# Fitting a minibinder to an immunity protein 40 domain

The surface covered by the binder is a stretch of β-strands and adjoining loops, where nonpolar and charged side chains lie close together. It belongs to an immunity protein 40 domain-containing protein from Moraxellaceae, and the sequence shown may be a single domain of that protein. An 86-residue minibinder meets it with strands and loops of its own.

Target: MSQILEFYSRLGESLKNNGINEKALPISETNTILDIYLSNHFLVLGGDIYVKKINGSFELFYADWFYEGDNIEDSITKAKKYLRQFGRKDLYVSFVVK

Starting binder: GITATYDKKKDILTITIVVDGKTYEIVIDLKKEEILKITDPANVKVEFSVLFGLAKALVKVNGKLFKATLDLNTGEINAKERPSLQ

In silico complex, binder last:
Amino acid sequence: MSQILEFYSRLGESLKNNGINEKALPISETNTILDIYLSNHFLVLGGDIYVKKINGSFELFYADWFYEGDNIEDSITKAKKYLRQFGRKDLYVSFVVK
Amino acid sequence: GITATYDKKKDILTITIVVDGKTYEIVIDLKKEEILKITDPANVKVEFSVLFGLAKALVKVNGKLFKATLDLNTGEINAKERPSLQ
Repeated sequence: MSQILEFYSRLGESLKNNGINEKALPISETNTILDIYLSNHFLVLGGDIYVKKINGSFELFYADWFYEGDNIEDSITKAKKYLRQFGRKDLYVSFVVK
Repeated sequence: GITATYDKKKDILTITIVVDGKTYEIVIDLKKEEILKITDPANVKVEFSVLFGLAKALVKVNGKLFKATLDLNTGEINAKERPSLQ
């Protein structure tokens, strides 16, 4: 639990200006956070992708990512595979995990 | 469209989705972390979590994806259909 919160504190950016009291991580950090989720036994259900605009605001980007299984390791693998398709450095991800 | 309401005294999140003229209601007990009601459950997929002071729900109806987020401390709700590609 604290490992996850510490990671978001260091590398996450706030979505409060979008009306959501959570943080999004740069897409370059998603493999790392997904490994942390796996180690802590979190099922990754999906998430949103945002584009960080030049003015620093976030705009919701396309995502059709929804995990319909109950296998933690499979959910992590599927998340990594889905996010790998994006090569843009201006993308950020907020996850839904349980 | 999607709307969501939160009954703080009962700790119940209600999500209402309208797709193609049909209304779907999803009722979630946030204290018990249970789904109490889904309209037409054979055609609705719902996942939700309550972590880090947030309740989040992902809903799939007729190939459309929706997300609702509730801040449990402030009562603020964000509910949106996800953008789709052409």

Binding has not been measured; every structure and outcome here is a computed prediction. Each trial makes one substitution in the current lead, the best design so far, and only improvements are carried forward.

## The middle of the interface

Trial 1 makes R82H in a binder loop, where arginine forms a salt bridge with target D48 and hydrogen bonds to the backbone of target G47 and W65. The substitution tends to worsen predicted binding and is dropped. Histidine hydrogen bonds to target D48 and touches D64, but the salt bridge and backbone bonds are gone. It probably lacks the necessary reach and charge.

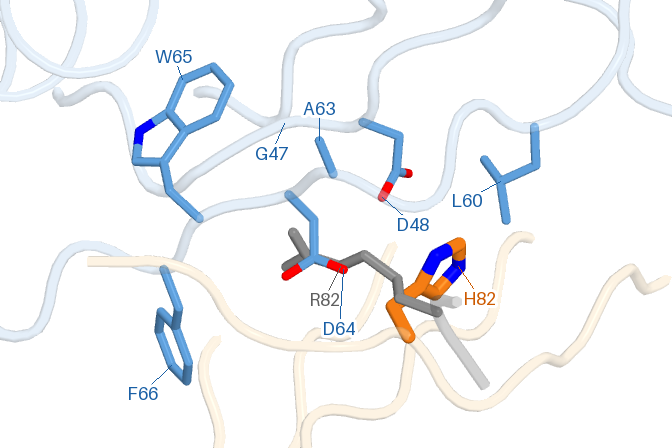
R82H near target G47, D48, D64 and W65, with the old side chain gray, the new one orange and target residues blue. The close-ups each come from a single predicted structure, whose polar contacts are dashed; the text follows the consensus of the predictions, so the two can differ.

Trial 2 makes L65Q on binder strand 7, where leucine rests against target D64 and F66. The computed effect on binding is neutral. Glutamine keeps those neighbors and adds a hydrogen bond to the backbone of target D64, which may only repay the cost of taking its amide out of water.

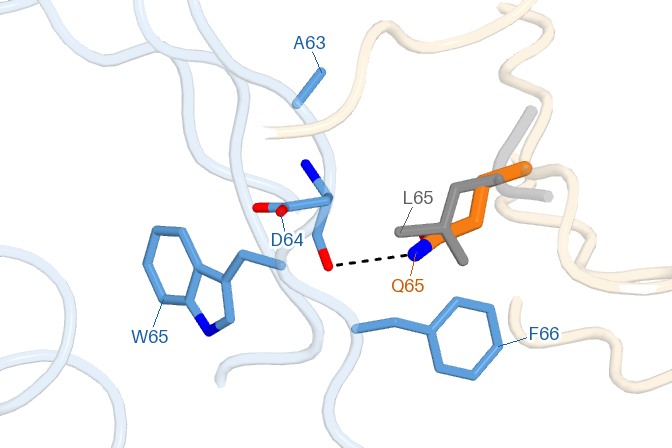
L65Q beside target D64 and F66.

Trial 3 makes L58V on binder strand 6, where leucine nestles among target L45, G46, F66 and V96. The model says this weakens the interface, so leucine stays. Valine reaches only target F66 and V96, and the shorter side chain probably leaves this nonpolar patch underfilled.

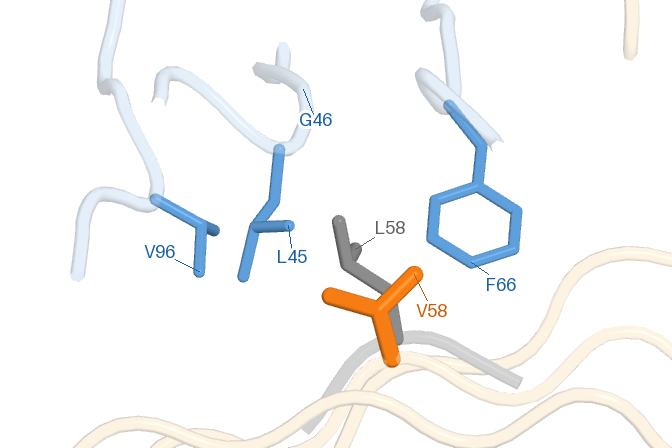
L58V among target L45, G46, F66 and V96.

For trial 4, consider K45R on binder strand 5, where lysine lies against target F66 and pairs with E68. The substitution tends to leave predicted binding alone. Arginine still touches target F66 but loses the salt bridge, suggesting that this ion pair contributes little.

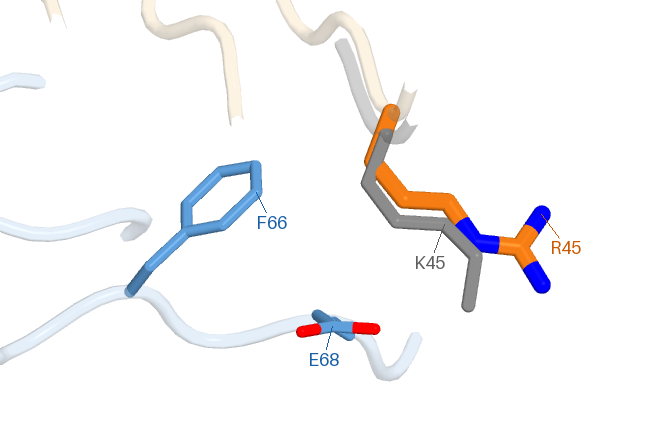
K45R beside target F66 and E68.

Trial 5 makes L65R, again replacing the leucine next to target D64 and F66. The predicted effect is favorable, and this design becomes the current lead. The new arginine forms a salt bridge with target D64, as binder R82 now does too. Since glutamine made little difference here, positive charge is the likely advantage.

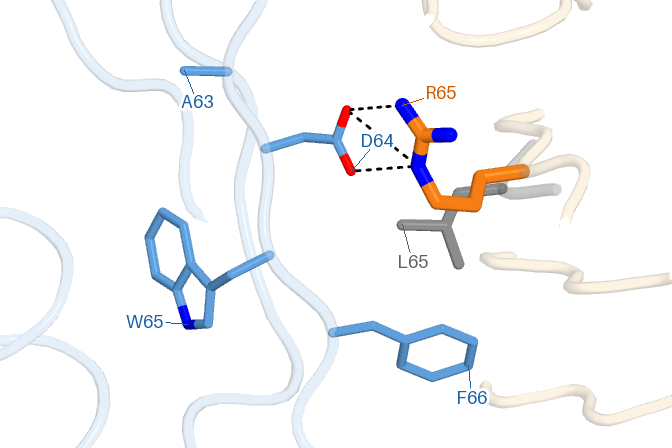
L65R beside target D64 and F66.

Trial 6 makes K67R on binder strand 7, where lysine forms salt bridges with target E22 and D48. The model says the interface strengthens, so K67R joins L65R in the current lead. Arginine gives up target E22, keeps the D48 bridge and lies against D48 and L60. Its broad, flat guanidinium group may add packing while preserving the charge.

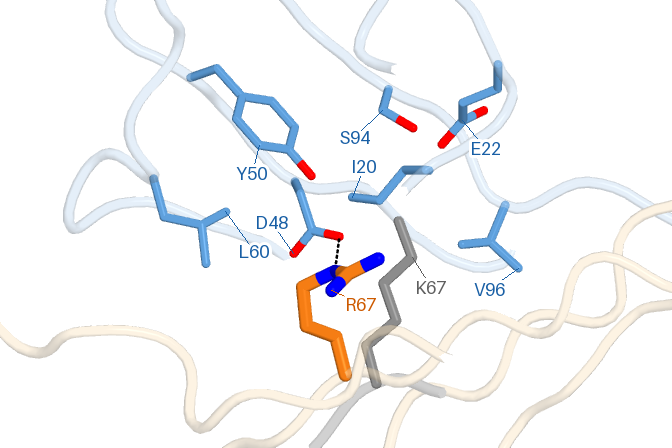
K67R among target E22, D48 and L60.

For trial 7, consider L58R, replacing a leucine that now touches target G46, F66 and V96. Predicted binding tends to worsen, and the substitution is dropped. Arginine keeps those neighbors, bonds to the backbone of target G47 and W65, and forms salt bridges with D48 and D64. However, binder R82 loses its own bond to target G47. Burying another charge near binder R65, R67 and R82 may cost more than the new contacts return.

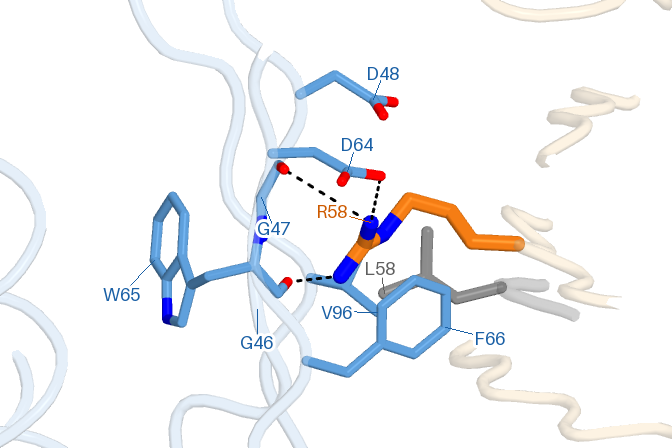
L58R among target G47, D48, D64, F66 and V96.

Trial 8 makes R67Q, replacing the arginine that pairs with target D48 and leans on L60. The computed effect is strongly unfavorable. Glutamine offers only a hydrogen bond to target D48, while binder K56 takes up a salt bridge with that residue and releases the backbone of target F95. Removing the charge appears to disturb the surrounding network.

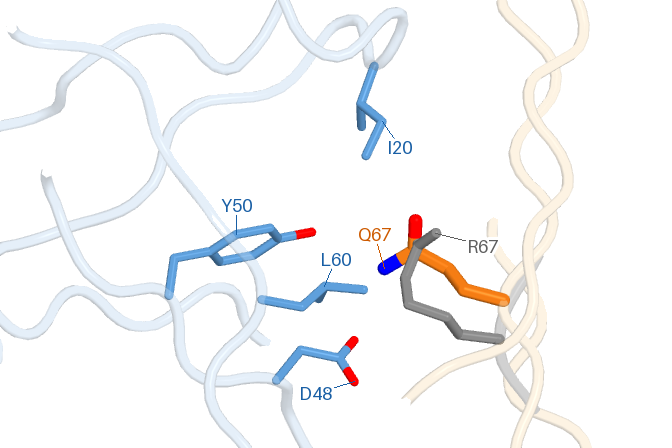
R67Q near target D48 and L60.

Trial 9 makes R67Y at the same arginine beside target D48 and L60. In the model, the interface weakens greatly, so arginine stays. Tyrosine contacts target I20 and L60, and binder K56 again trades target F95 for D48. With both an amide and an aromatic ring falling short, the position seems to need a cation.

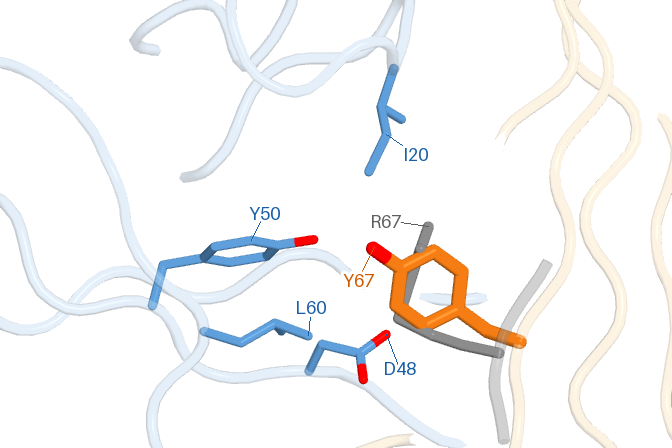
R67Y near target I20, D48 and L60.

## The loop around target I20 and N21

For trial 10, consider D71K on binder strand 7, where aspartate hydrogen bonds to target N21. Predicted binding is far worse, and aspartate is retained. Lysine touches target N21 without the hydrogen bond, and binder L54 and E76 lose their contacts with target N21 and G19, respectively. The short acceptor probably helps hold this loop against the binder.

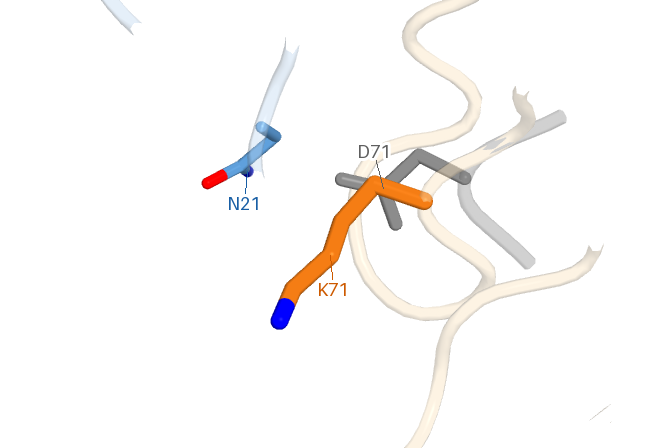
D71K beside target N21.

Trial 11 makes N78F on binder strand 8, where asparagine bonds to the backbone of target N18 and touches I20. The modelled effect is neutral. Phenylalanine keeps only the contact with target I20. Shifts elsewhere, including a salt bridge from binder R67 to target D64, may offset the lost bond.

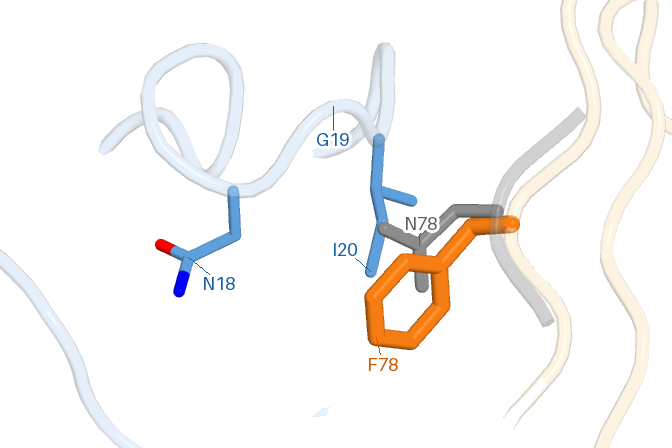
N78F beside target N18, G19 and I20.

## The rim near target L60 and Y62

Trial 12 makes E81Q on binder strand 8, where glutamate only grazes target L60. The model says the interface is left intact. Glutamine is just as peripheral, so the charge here probably matters little.

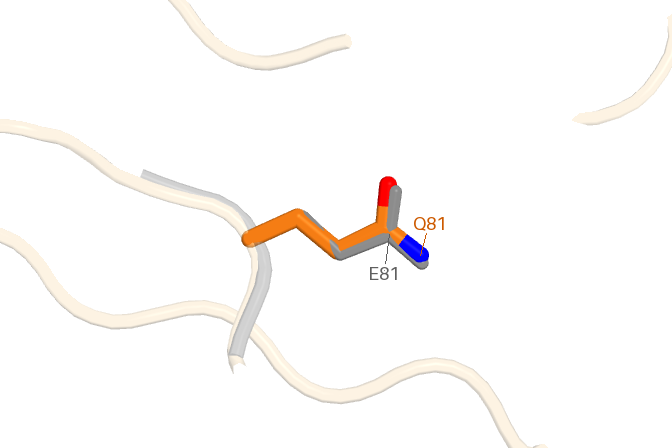
E81Q, with no target residue close enough to be drawn.

For trial 13, consider S84T in a binder loop, where serine sits at the limit of contact with target Y62. The substitution tends to leave predicted binding unchanged. Threonine makes no firmer contact, and its extra methyl group apparently finds nothing to fill.

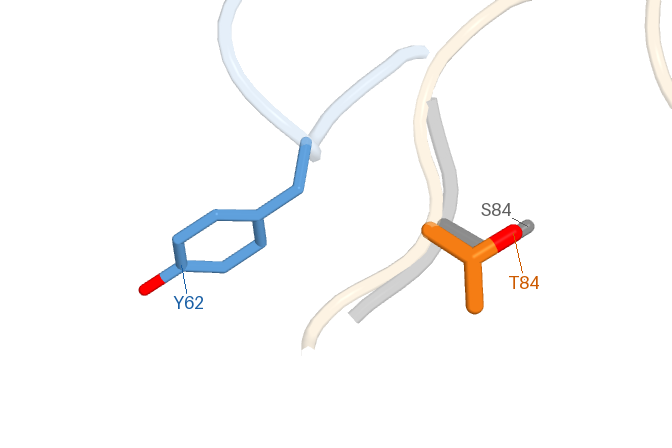
S84T near target Y62.

## Along binder strand 5

Trial 14 makes L51V, replacing a leucine set against target F42 and V97. The predicted effect is neutral. Valine retains only target V97, but binder F52 now reaches target F42, which may compensate.

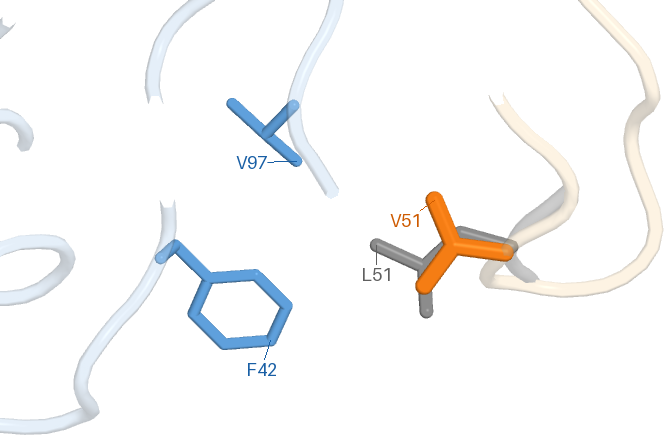
L51V beside target F42 and V97.

Trial 15 makes F48H, where phenylalanine has only glancing contact with target L45 and K98. The modelled interface is about as strong as before. The new residue makes a backbone hydrogen bond with target K98, but this brings no evident gain, and the contacts do not show why.

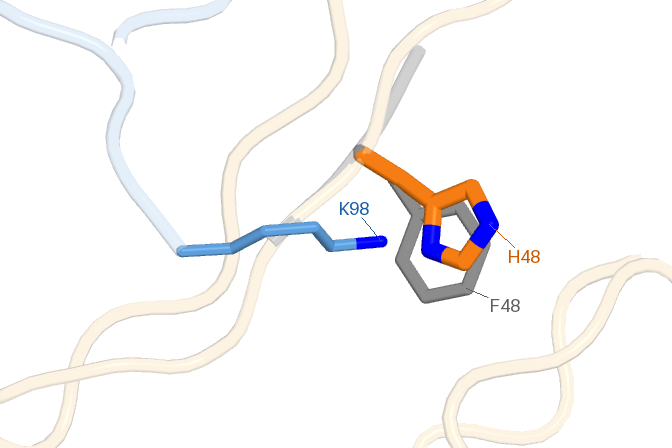
F48H near target K98.

For trial 16, consider E47R, where glutamate lies across target L45 and F66. The substitution tends to improve predicted binding and joins L65R and K67R in the current lead. Arginine preserves that packing, hydrogen bonds to the backbone of target Y67, E68 and G69, and forms a salt bridge with D70. Its stem probably serves the nonpolar surface as glutamate's did, while its positive tip better suits the carbonyls and carboxylate beyond.

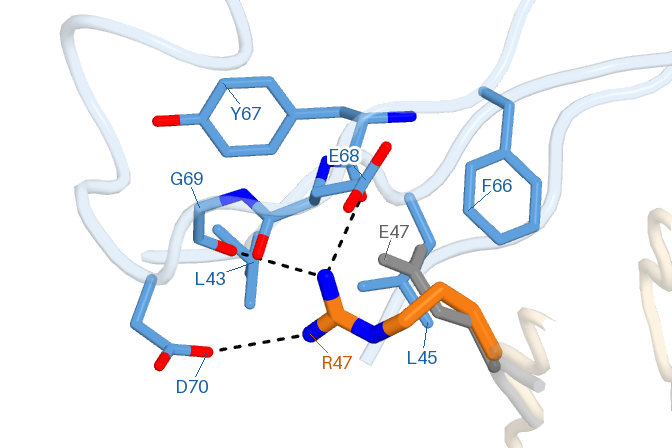
E47R near target L45 and the stretch from F66 to D70.

## Toward the ends of the binder chain

Trial 17 makes K80E on binder strand 8, where lysine rests on target L60. The computed effect is unfavorable, so lysine stays. Glutamate also touches target L60, but binder R82 loses its bond to the backbone of target G47. A negative charge may be unwelcome near the acidic patch and the arginines that engage it.

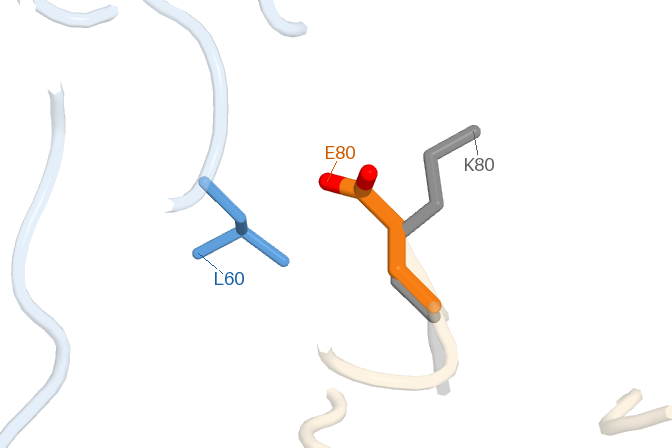
K80E beside target L60.

Trial 18 makes G1M on binder strand 1, where glycine has no lasting contact with the target. The model says the interface is unaffected. Methionine finds no stable partner either, presumably because the position lies outside the binding surface.

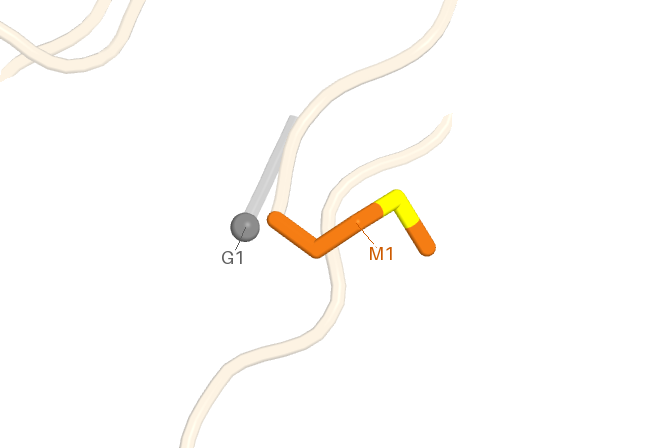
G1M, with no target residue near enough to be shown.

For trial 19, consider R82L, replacing the loop arginine that now pairs with target D48 and D64 and bonds to the G47 backbone. Predicted binding tends to worsen, and arginine is kept. Leucine touches only target L60, and binder R65 also loses its salt bridge with target D64. As with histidine, the likely cause is the loss of a long, charged hydrogen bond donor.

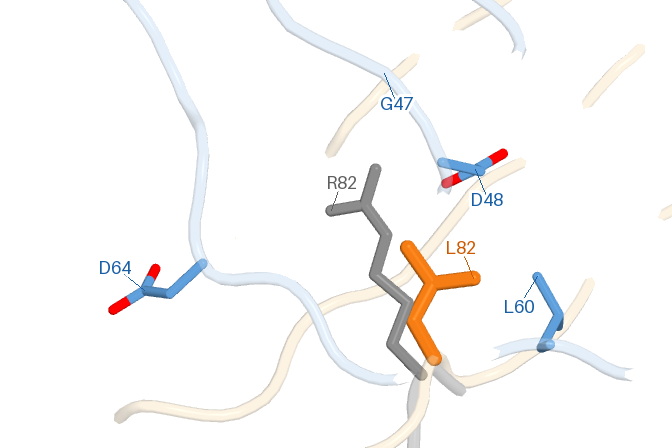
R82L among target G47, D48, L60 and D64.

## The interface as a whole

The best design carries E47R, L65R and K67R. It is predicted to bind far better than the starting binder, and its interface is modelled with confidence.

Final binder: GITATYDKKKDILTITIVVDGKTYEIVIDLKKEEILKITDPANVKVRFSVLFGLAKALVKVNGKRFRATLDLNTGEINAKERPSLQ

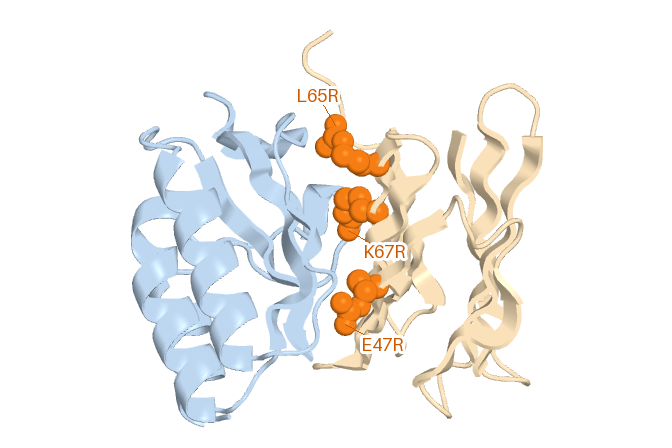
The whole final complex, with the target pale blue, the binder pale orange and the side chains changed by E47R, L65R and K67R as orange spheres.

The predictions favor arginines that reach the target's acidic side chains: binder R65, R67 and R82 around target D48 and D64, and binder R47 at target D70 and the nearby backbone. Binder position 67 is especially sensitive, with arginine preferred to lysine and both neutral replacements far worse. At binder position 80, lysine is favored over glutamate.

Positive charge is not favored everywhere. Binder position 58 prefers leucine, large enough to fill the patch by target F66 and V96 without burying a charge. Binder position 71 prefers aspartate, which hydrogen bonds to target N21. The substitutions tried at binder positions 1, 45, 48, 51, 78, 81 and 84 make little predicted difference. The changes to avoid, according to the predictions, are removing the binder's cations near target D48, shrinking or charging binder L58, and giving up the hydrogen bond to target N21.